# Nanobody edits at the surface of a Digenea lipoyl-binding domain

An aspartate, flanked by a glycine and an alanine, placed a negative charge in a loop of the target, a lipoyl-binding domain-containing protein from Digenea. Nearby strands offered valines and a glutamate. The binder was a nanobody, numbered sequentially along its chain, as was the target.

Target sequence: MEPNKVTDTGSVCVAPMAGLLRSVSVKVGDHVTDGQELCVLEAMKMHKSLHAAKAGVVKNVNCKTGDSVGEGDALIELE

Starting nanobody: EVQLVESGGGVVQPGGSLRLSCVASRILDDNSIMAWYRQTPGNQRDWLATILGNGYAVYADSVKGRFTVSRDNAKNTVYLQMNSLRPEDTALYYCRDQRNNYWGQGTLVTVSS

The two are predicted to dock like this:
Amino acid sequence: MEPNKVTDTGSVCVAPMAGLLRSVSVKVGDHVTDGQELCVLEAMKMHKSLHAAKAGVVKNVNCKTGDSVGEGDALIELE
Amino acid sequence: EVQLVESGGGVVQPGGSLRLSCVASRILDDNSIMAWYRQTPGNQRDWLATILGNGYAVYADSVKGRFTVSRDNAKNTVYLQMNSLRPEDTALYYCRDQRNNYWGQGTLVTVSS
């Protein structure tokens, strides 16, 4: 039925489009605040800053600066 | 080598529902990241949803509220529940294992009156 901890079980920053990661600003264990920039994605000659959807602790970083990523890739996981 | 096998596609009327399954040939655990995509002829694959090992899911805006992704690790299976289907949802639907970059062969969904 429910996965337990239906609140605050985590969140994930996914790439909204294919692109090149221009920067990754966090590492595992960092504390982030709601709205904090996590990484910057370059797509179609535009830079898109991807932000934390909530305060939390970085659980995983699945990417690094310079990576090519696809739409839907889970980049940074918060707990 | 990981195999992903999608099933559950078929023909459905607009407004209908379908549930797709993706069975993985290896253990899905807390570190697995699974996703659903779809593709129409002549277009790139579109991302639909991603589900983390703990069940947390994220959706593309185009399907949010209509599609729900879920997983059952005991069965090595990921599901995509599709509701309120529209003709533009007609596509070949793929399951993906993000960490290993494996894709299934796809299951066809046709929405037509």

All structures and changes in binding came from computation, not experiment. In the starting model, the binder's CDR3 formed salt bridges from Arg96 to target Asp73 and from Arg99 to target Glu77, while CDR2 covered target Val12 and Val14. Each round was compared with the parent sequence, the best design up to that point, and its edits were kept only if they improved on it.

## CDR2 and its CDR1 neighbour

Round 1 tested Leu52Tyr/Asn54Gln, and the predicted effect was negative. Binder Leu52 had rested against target Val12 and Glu77, while Asn54 grazed target Thr9 and Lys59. The variant could not be placed reliably, perhaps because an aromatic ring was too bulky for the leucine's space.

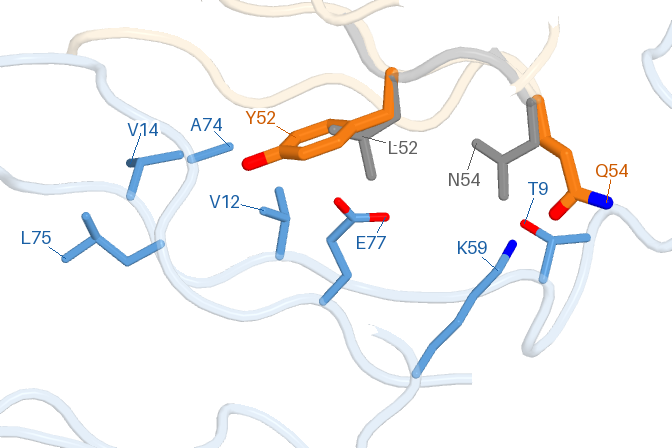
Leu52Tyr/Asn54Gln laid onto the parent pose near target Val12, Lys59 and Glu77, with old side chains gray, new ones orange and target residues blue. Dashes in these pictures mark polar contacts in a single prediction; some don't hold up in repeat predictions, and the text doesn't count them.

In round 2, Asn54Ser/Ala57Ile had a positive predicted effect and became the parent sequence. The smaller Ser54 still brushed target Lys59, and Ile57 reached lightly to target Lys5, Val6 and Thr7, where alanine had made no lasting contact. As the binder repositioned, its Tyr56 gained target Thr7 and its Val58 lost target Val12. Neither edit could be credited alone.

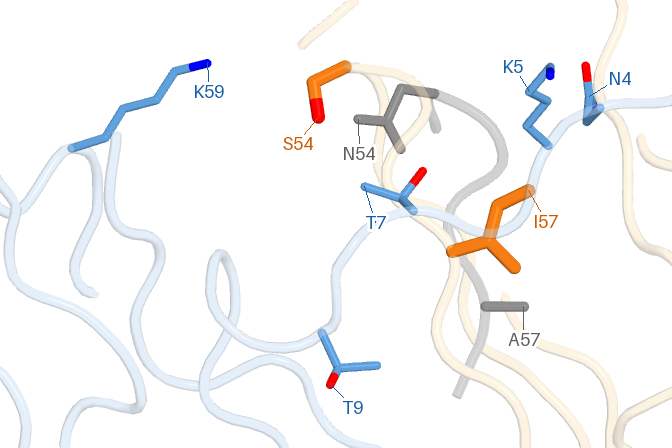
Asn54Ser/Ala57Ile beside target Lys5, Thr7 and Lys59.

The predicted effect of Ile57Val/Val58Pro, in round 3, was negative. The shorter Val57 lost the light contacts of isoleucine, and the binder moved. Pro58 touched target Val12 as well as Val14, but proline also constrains the backbone and removes an amide hydrogen, which may have outweighed that gain.

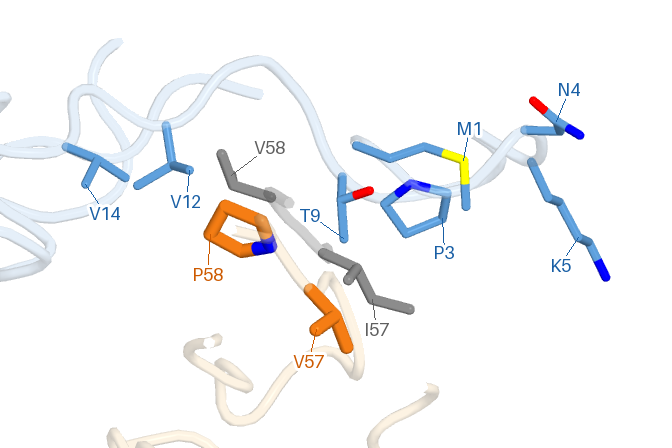
Ile57Val/Val58Pro with target Lys5, Val12 and Val14.

Round 4, Ile33Thr/Ile57Val, gave a large negative predicted effect. Binder Ile33, in CDR1, had lain against target Ala74, and no dependable complex emerged after the edits. Threonine kept the branched shape but offered less nonpolar surface to the alanine, a possible cost on top of shortening residue 57.

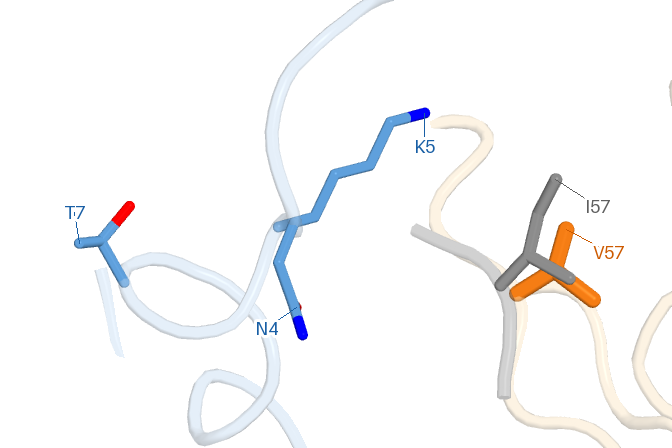
Ile57Val near target Asn4, Lys5 and Thr7.

For Leu52Tyr/Tyr56Ser in round 5, the predicted effect was strongly negative. The pair removed the ring that had covered target Thr7, Ser11 and Val12 and introduced one beside target Glu77, leaving the binding mode unresolved. Tyr52 was shared with round 1, which cast suspicion on it without clearing Ser56.

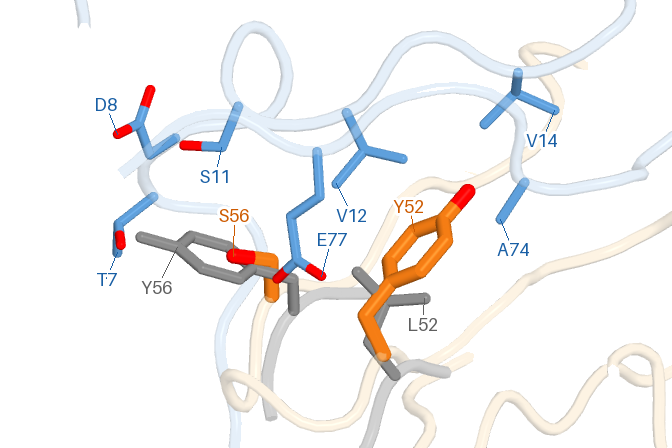
Leu52Tyr/Tyr56Ser with target Ser11, Val12 and Glu77.

Round 6 combined Ile33Asp/Leu52Ala/Gly55Ser, with a sharply negative predicted effect. No credible pose was found. Asp33 brought a negative charge toward target Ala74 in an already acidic area, and Ala52 was probably too short to cover target Val12. Gly55 had only skimmed target Thr7.

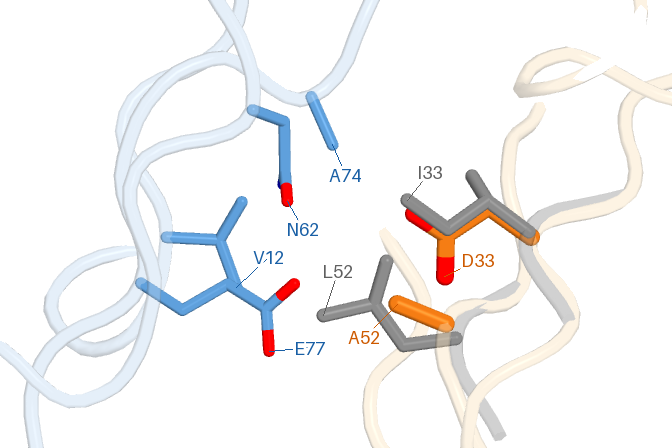
Ile33Asp and Leu52Ala laid onto the parent pose near target Val12, Ala74 and Glu77.

A large negative effect was predicted for Ile51Leu/Val58Ile in round 7. Binder Ile51 had scarcely reached target Asn4, whereas Val58 sat against target Val14. Although both edits were conservative, the variant's placement was uncertain. A close fit at Val14 may have left no room for an extra carbon.

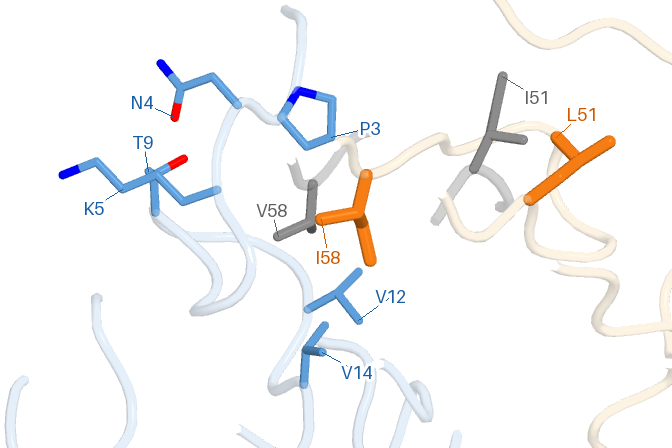
Ile51Leu/Val58Ile with target Asn4, Val12 and Val14.

## CDR3 at the aspartate loop

Round 8 introduced Arg96Lys/Gln98Lys, and the predicted effect was heavily negative. Binder Arg96 had paired with target Asp73, while Gln98 leaned on that aspartate and hydrogen-bonded to the backbone of target Ala74. The lysines yielded no reliable complex, suggesting that positive charge could not replace the planar hydrogen-bonding groups of arginine and glutamine.

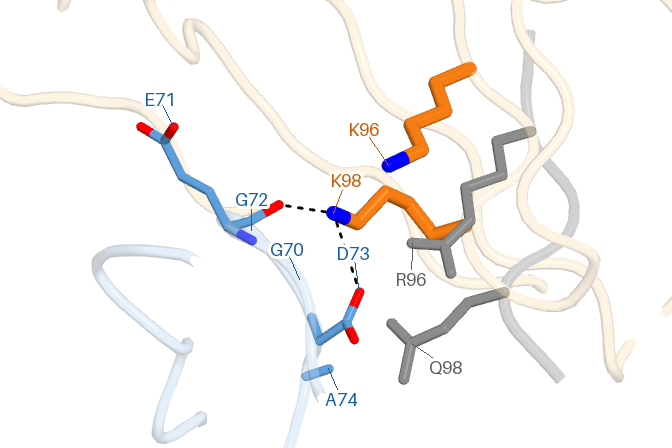
Arg96Lys/Gln98Lys facing target Gly72, Asp73 and Ala74.

With Ile57Pro/Val58Leu/Gln98Ile in round 9, the predicted effect was strongly negative. An isoleucine side chain could not hydrogen-bond to target Ala74, and the CDR2 edits stiffened the backbone and enlarged the residue facing target Val14. Any of these might explain why the pose was left undetermined.

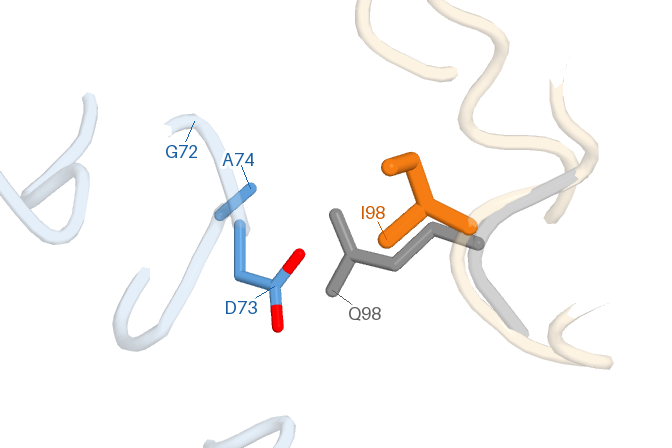
Gln98Ile laid onto the parent pose beside target Asp73 and Ala74.

Gly55Ser/Gln98Met followed in round 10 and had a large negative predicted effect. Methionine approximated glutamine's length but lacked its amide for bonding to target Ala74. Serine, near target Thr7, may also have restricted the CDR2 turn. The model offered no trustworthy arrangement to distinguish these causes.

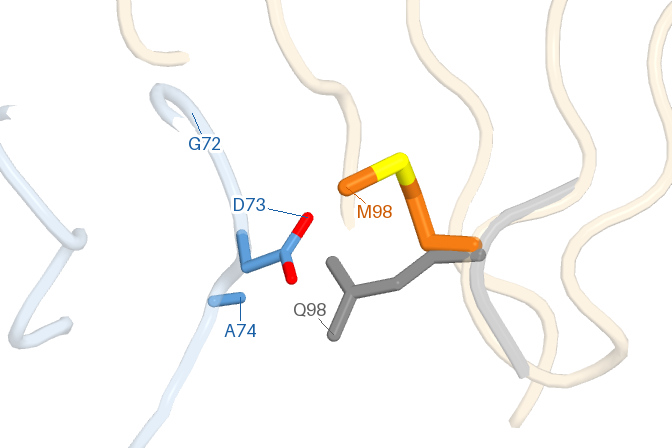
Gln98Met laid onto the parent pose near target Gly72, Asp73 and Ala74.

## The CDR2 turn and CDR1

In round 11, the predicted effect of Ile33Met/Gly55Thr/Ile57Thr was steeply negative. Flexible methionine replaced the branched residue against target Ala74, and threonines replaced the light contacts around target Thr7. No firm pose resulted. Threonine tolerates far fewer backbone conformations than glycine, so strain in the turn was one possibility.

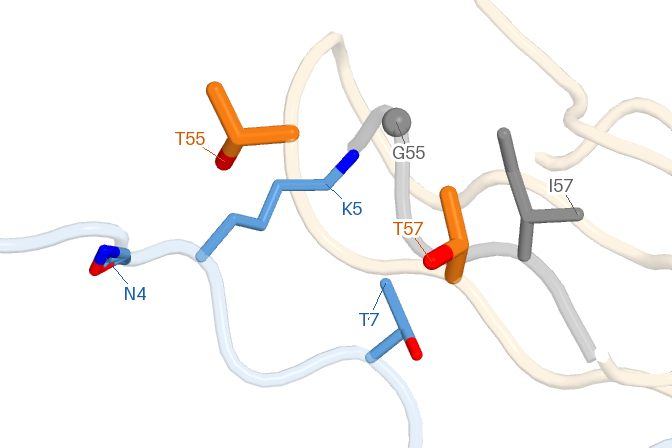
Gly55Thr and Ile57Thr near target Asn4, Lys5 and Thr7.

Round 12 tested Asp30His/Ser32Asn/Tyr56Asn, whose positive predicted effect made it the parent sequence. Asn56 gave up tyrosine's contacts with target Thr7 and Ser11, kept Val12 and hydrogen-bonded to Glu77. Binder Ser54 also bonded to that glutamate, and binder Val58 regained target Val12. The smaller residue may have let CDR2 settle closer, although the CDR1 edits, which made no lasting target contact, could have helped indirectly.

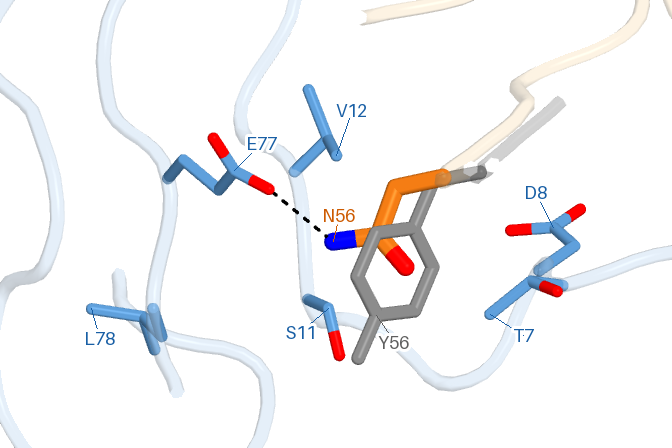
Tyr56Asn with target Ser11, Val12 and Glu77.

Ile33Phe/Val58Leu, in round 13, produced a strongly negative predicted effect. Binder Ile33 had by then been touching target Asn62 and Ala74, and Val58 target Val12 and Val14. Both edits added bulk at existing contacts, so crowding plausibly explained the lack of a convincing complex.

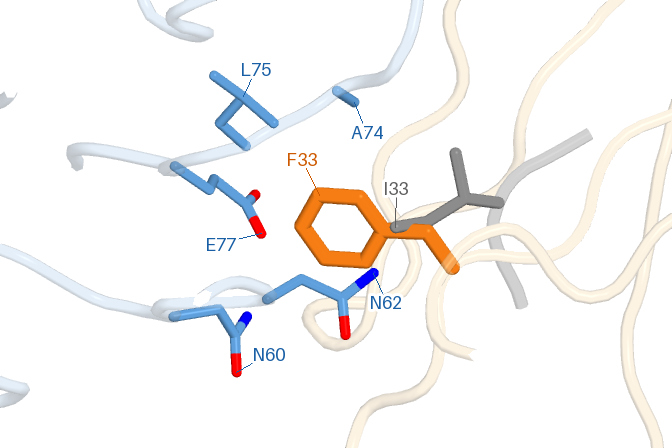
Ile33Phe beside target Asn62, Ala74 and Glu77.

Round 14 brought Ser54Lys/Gly55Gln/Arg96Val, and a large negative effect was predicted. Valine could not form the salt bridge to target Asp73. Lysine replaced the serine bonded to target Glu77, and the turn lost its glycine. The variant had no well-defined pose, despite lysine's potential attraction to the glutamate.

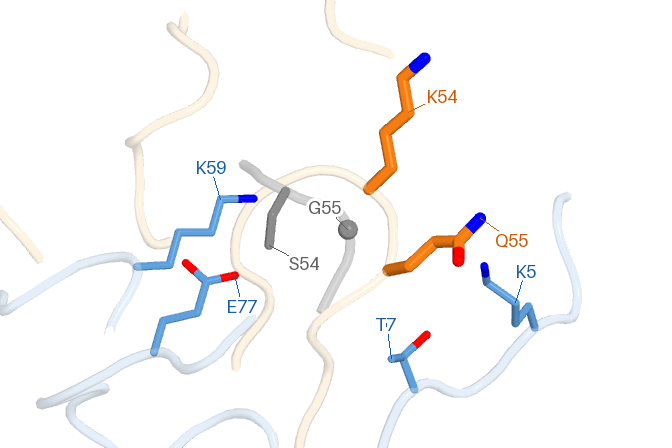
Ser54Lys and Gly55Gln laid onto the parent pose near target Thr7, Lys59 and Glu77.

## Around target Val12 and Gly72

The predicted effect of Leu52Val/Asn56Asp in round 15 was positive, and both edits entered the parent sequence. Val52 kept target Val12 and Glu77 but no longer reached Ala74, which Leu52 had touched in the parent. Asp56 lay against target Ser11 instead of Val12, and the hydrogen bonds from binder positions 54 and 56 to target Glu77 disappeared. These contacts did not explain the improvement.

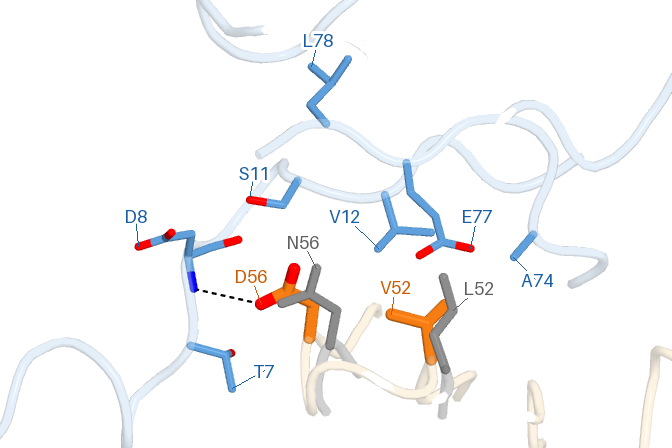
Leu52Val/Asn56Asp with target Ser11, Val12 and Glu77.

Round 16, Ile33Tyr/Val52Arg, had a severely negative predicted effect. Large side chains replaced the compact ones facing target Asn62, Ala74 and Val12, and the binder could not be positioned with confidence. Arginine might have paired with target Glu77, but the space probably suited neither its length nor the tyrosine ring.

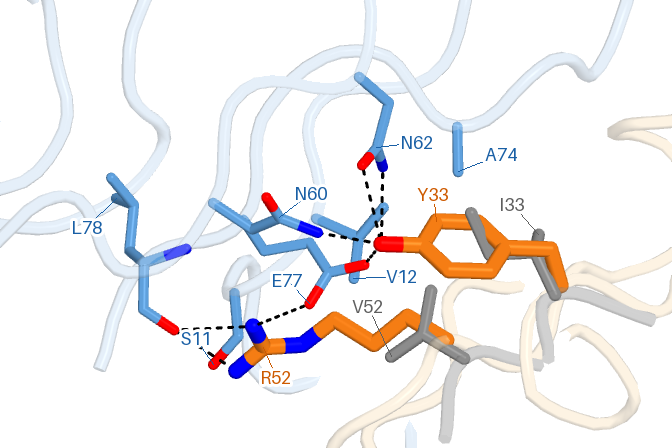
Ile33Tyr/Val52Arg near target Val12, Asn62, Ala74 and Glu77.

For Asn32Ser/Val52Leu/Gly53Ala in round 17, the predicted effect was strongly negative. Leu52 met target Val12 and Glu77 just as valine had, and positions 32 and 53 stayed clear of the target. Binder Asp56 lost target Ser11, while binder Arg99 gained a hydrogen bond to target Asn62. Such modest changes hardly accounted for the drop. Since leucine had served in earlier parents, loop strain from Ala53 was a candidate.

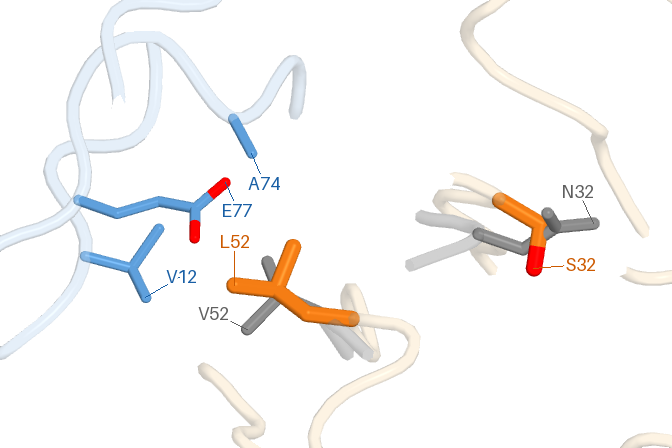
Asn32Ser and Val52Leu with target Val12, Ala74 and Glu77.

In round 18, Thr50Ile/Asp56Glu/Arg96Leu carried a large negative predicted effect. The edits removed the hydroxyl available to bond with the backbone of target Gly72, lengthened the acid beside target Ser11 and abolished the charge facing target Asp73. Losing those polar anchors probably explained why no dependable pose remained.

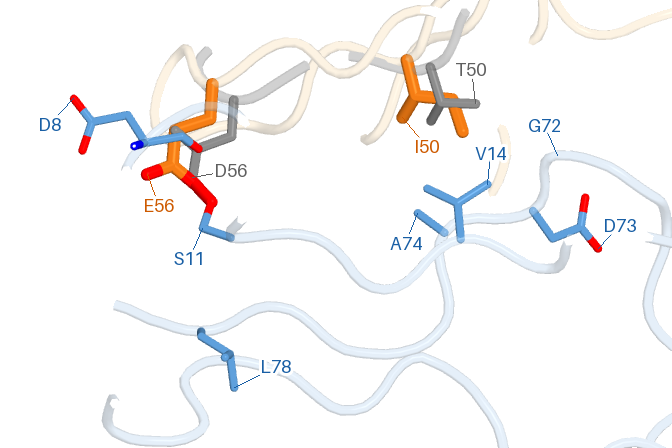
Thr50Ile and Asp56Glu near target Ser11, Gly72 and Asp73.

## The interface as a whole

The best design came from round 15 and differed from the start by Asp30His/Ser32Asn/Leu52Val/Asn54Ser/Tyr56Asp/Ala57Ile. Its predicted binding was far better than the starting nanobody's, and its interface was modelled with confidence.

Final nanobody: EVQLVESGGGVVQPGGSLRLSCVASRILDHNNIMAWYRQTPGNQRDWLATIVGSGDIVYADSVKGRFTVSRDNAKNTVYLQMNSLRPEDTALYYCRDQRNNYWGQGTLVTVSS

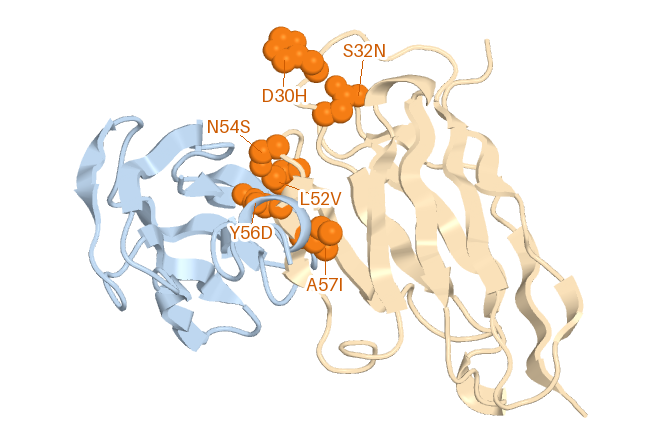
The final complex, with the target pale blue, the binder pale orange and side chains differing from the start as orange spheres.

The predictions favored precise polar partners for the target's aspartate loop: binder Arg96 for Asp73, Gln98 for the Ala74 backbone and Thr50 for the Gly72 backbone. In the framework, never edited, binder Tyr37 bonded to the backbone of target Glu71, and Trp47 covered target Val14, Glu71 and Gly72. Elsewhere they favored compact, branched nonpolar residues, with binder Ile33 against target Asn62 and Ala74, Val52 against target Val12 and Glu77, and Val58 against target Val12 and Val14. At the edge, Ser54, Ile57 and a short polar residue at 56 accompanied the gains, and hydrogen bonds to target Glu77 appeared dispensable.

Because edits always came in groups, these preferences remained inferences. The predictions argued against aromatic or long side chains at binder positions 33 and 52, polar ones at 33, enlarging Val58, replacing Gly53 or Gly55, and exchanging the polar anchors at 50, 96 and 98.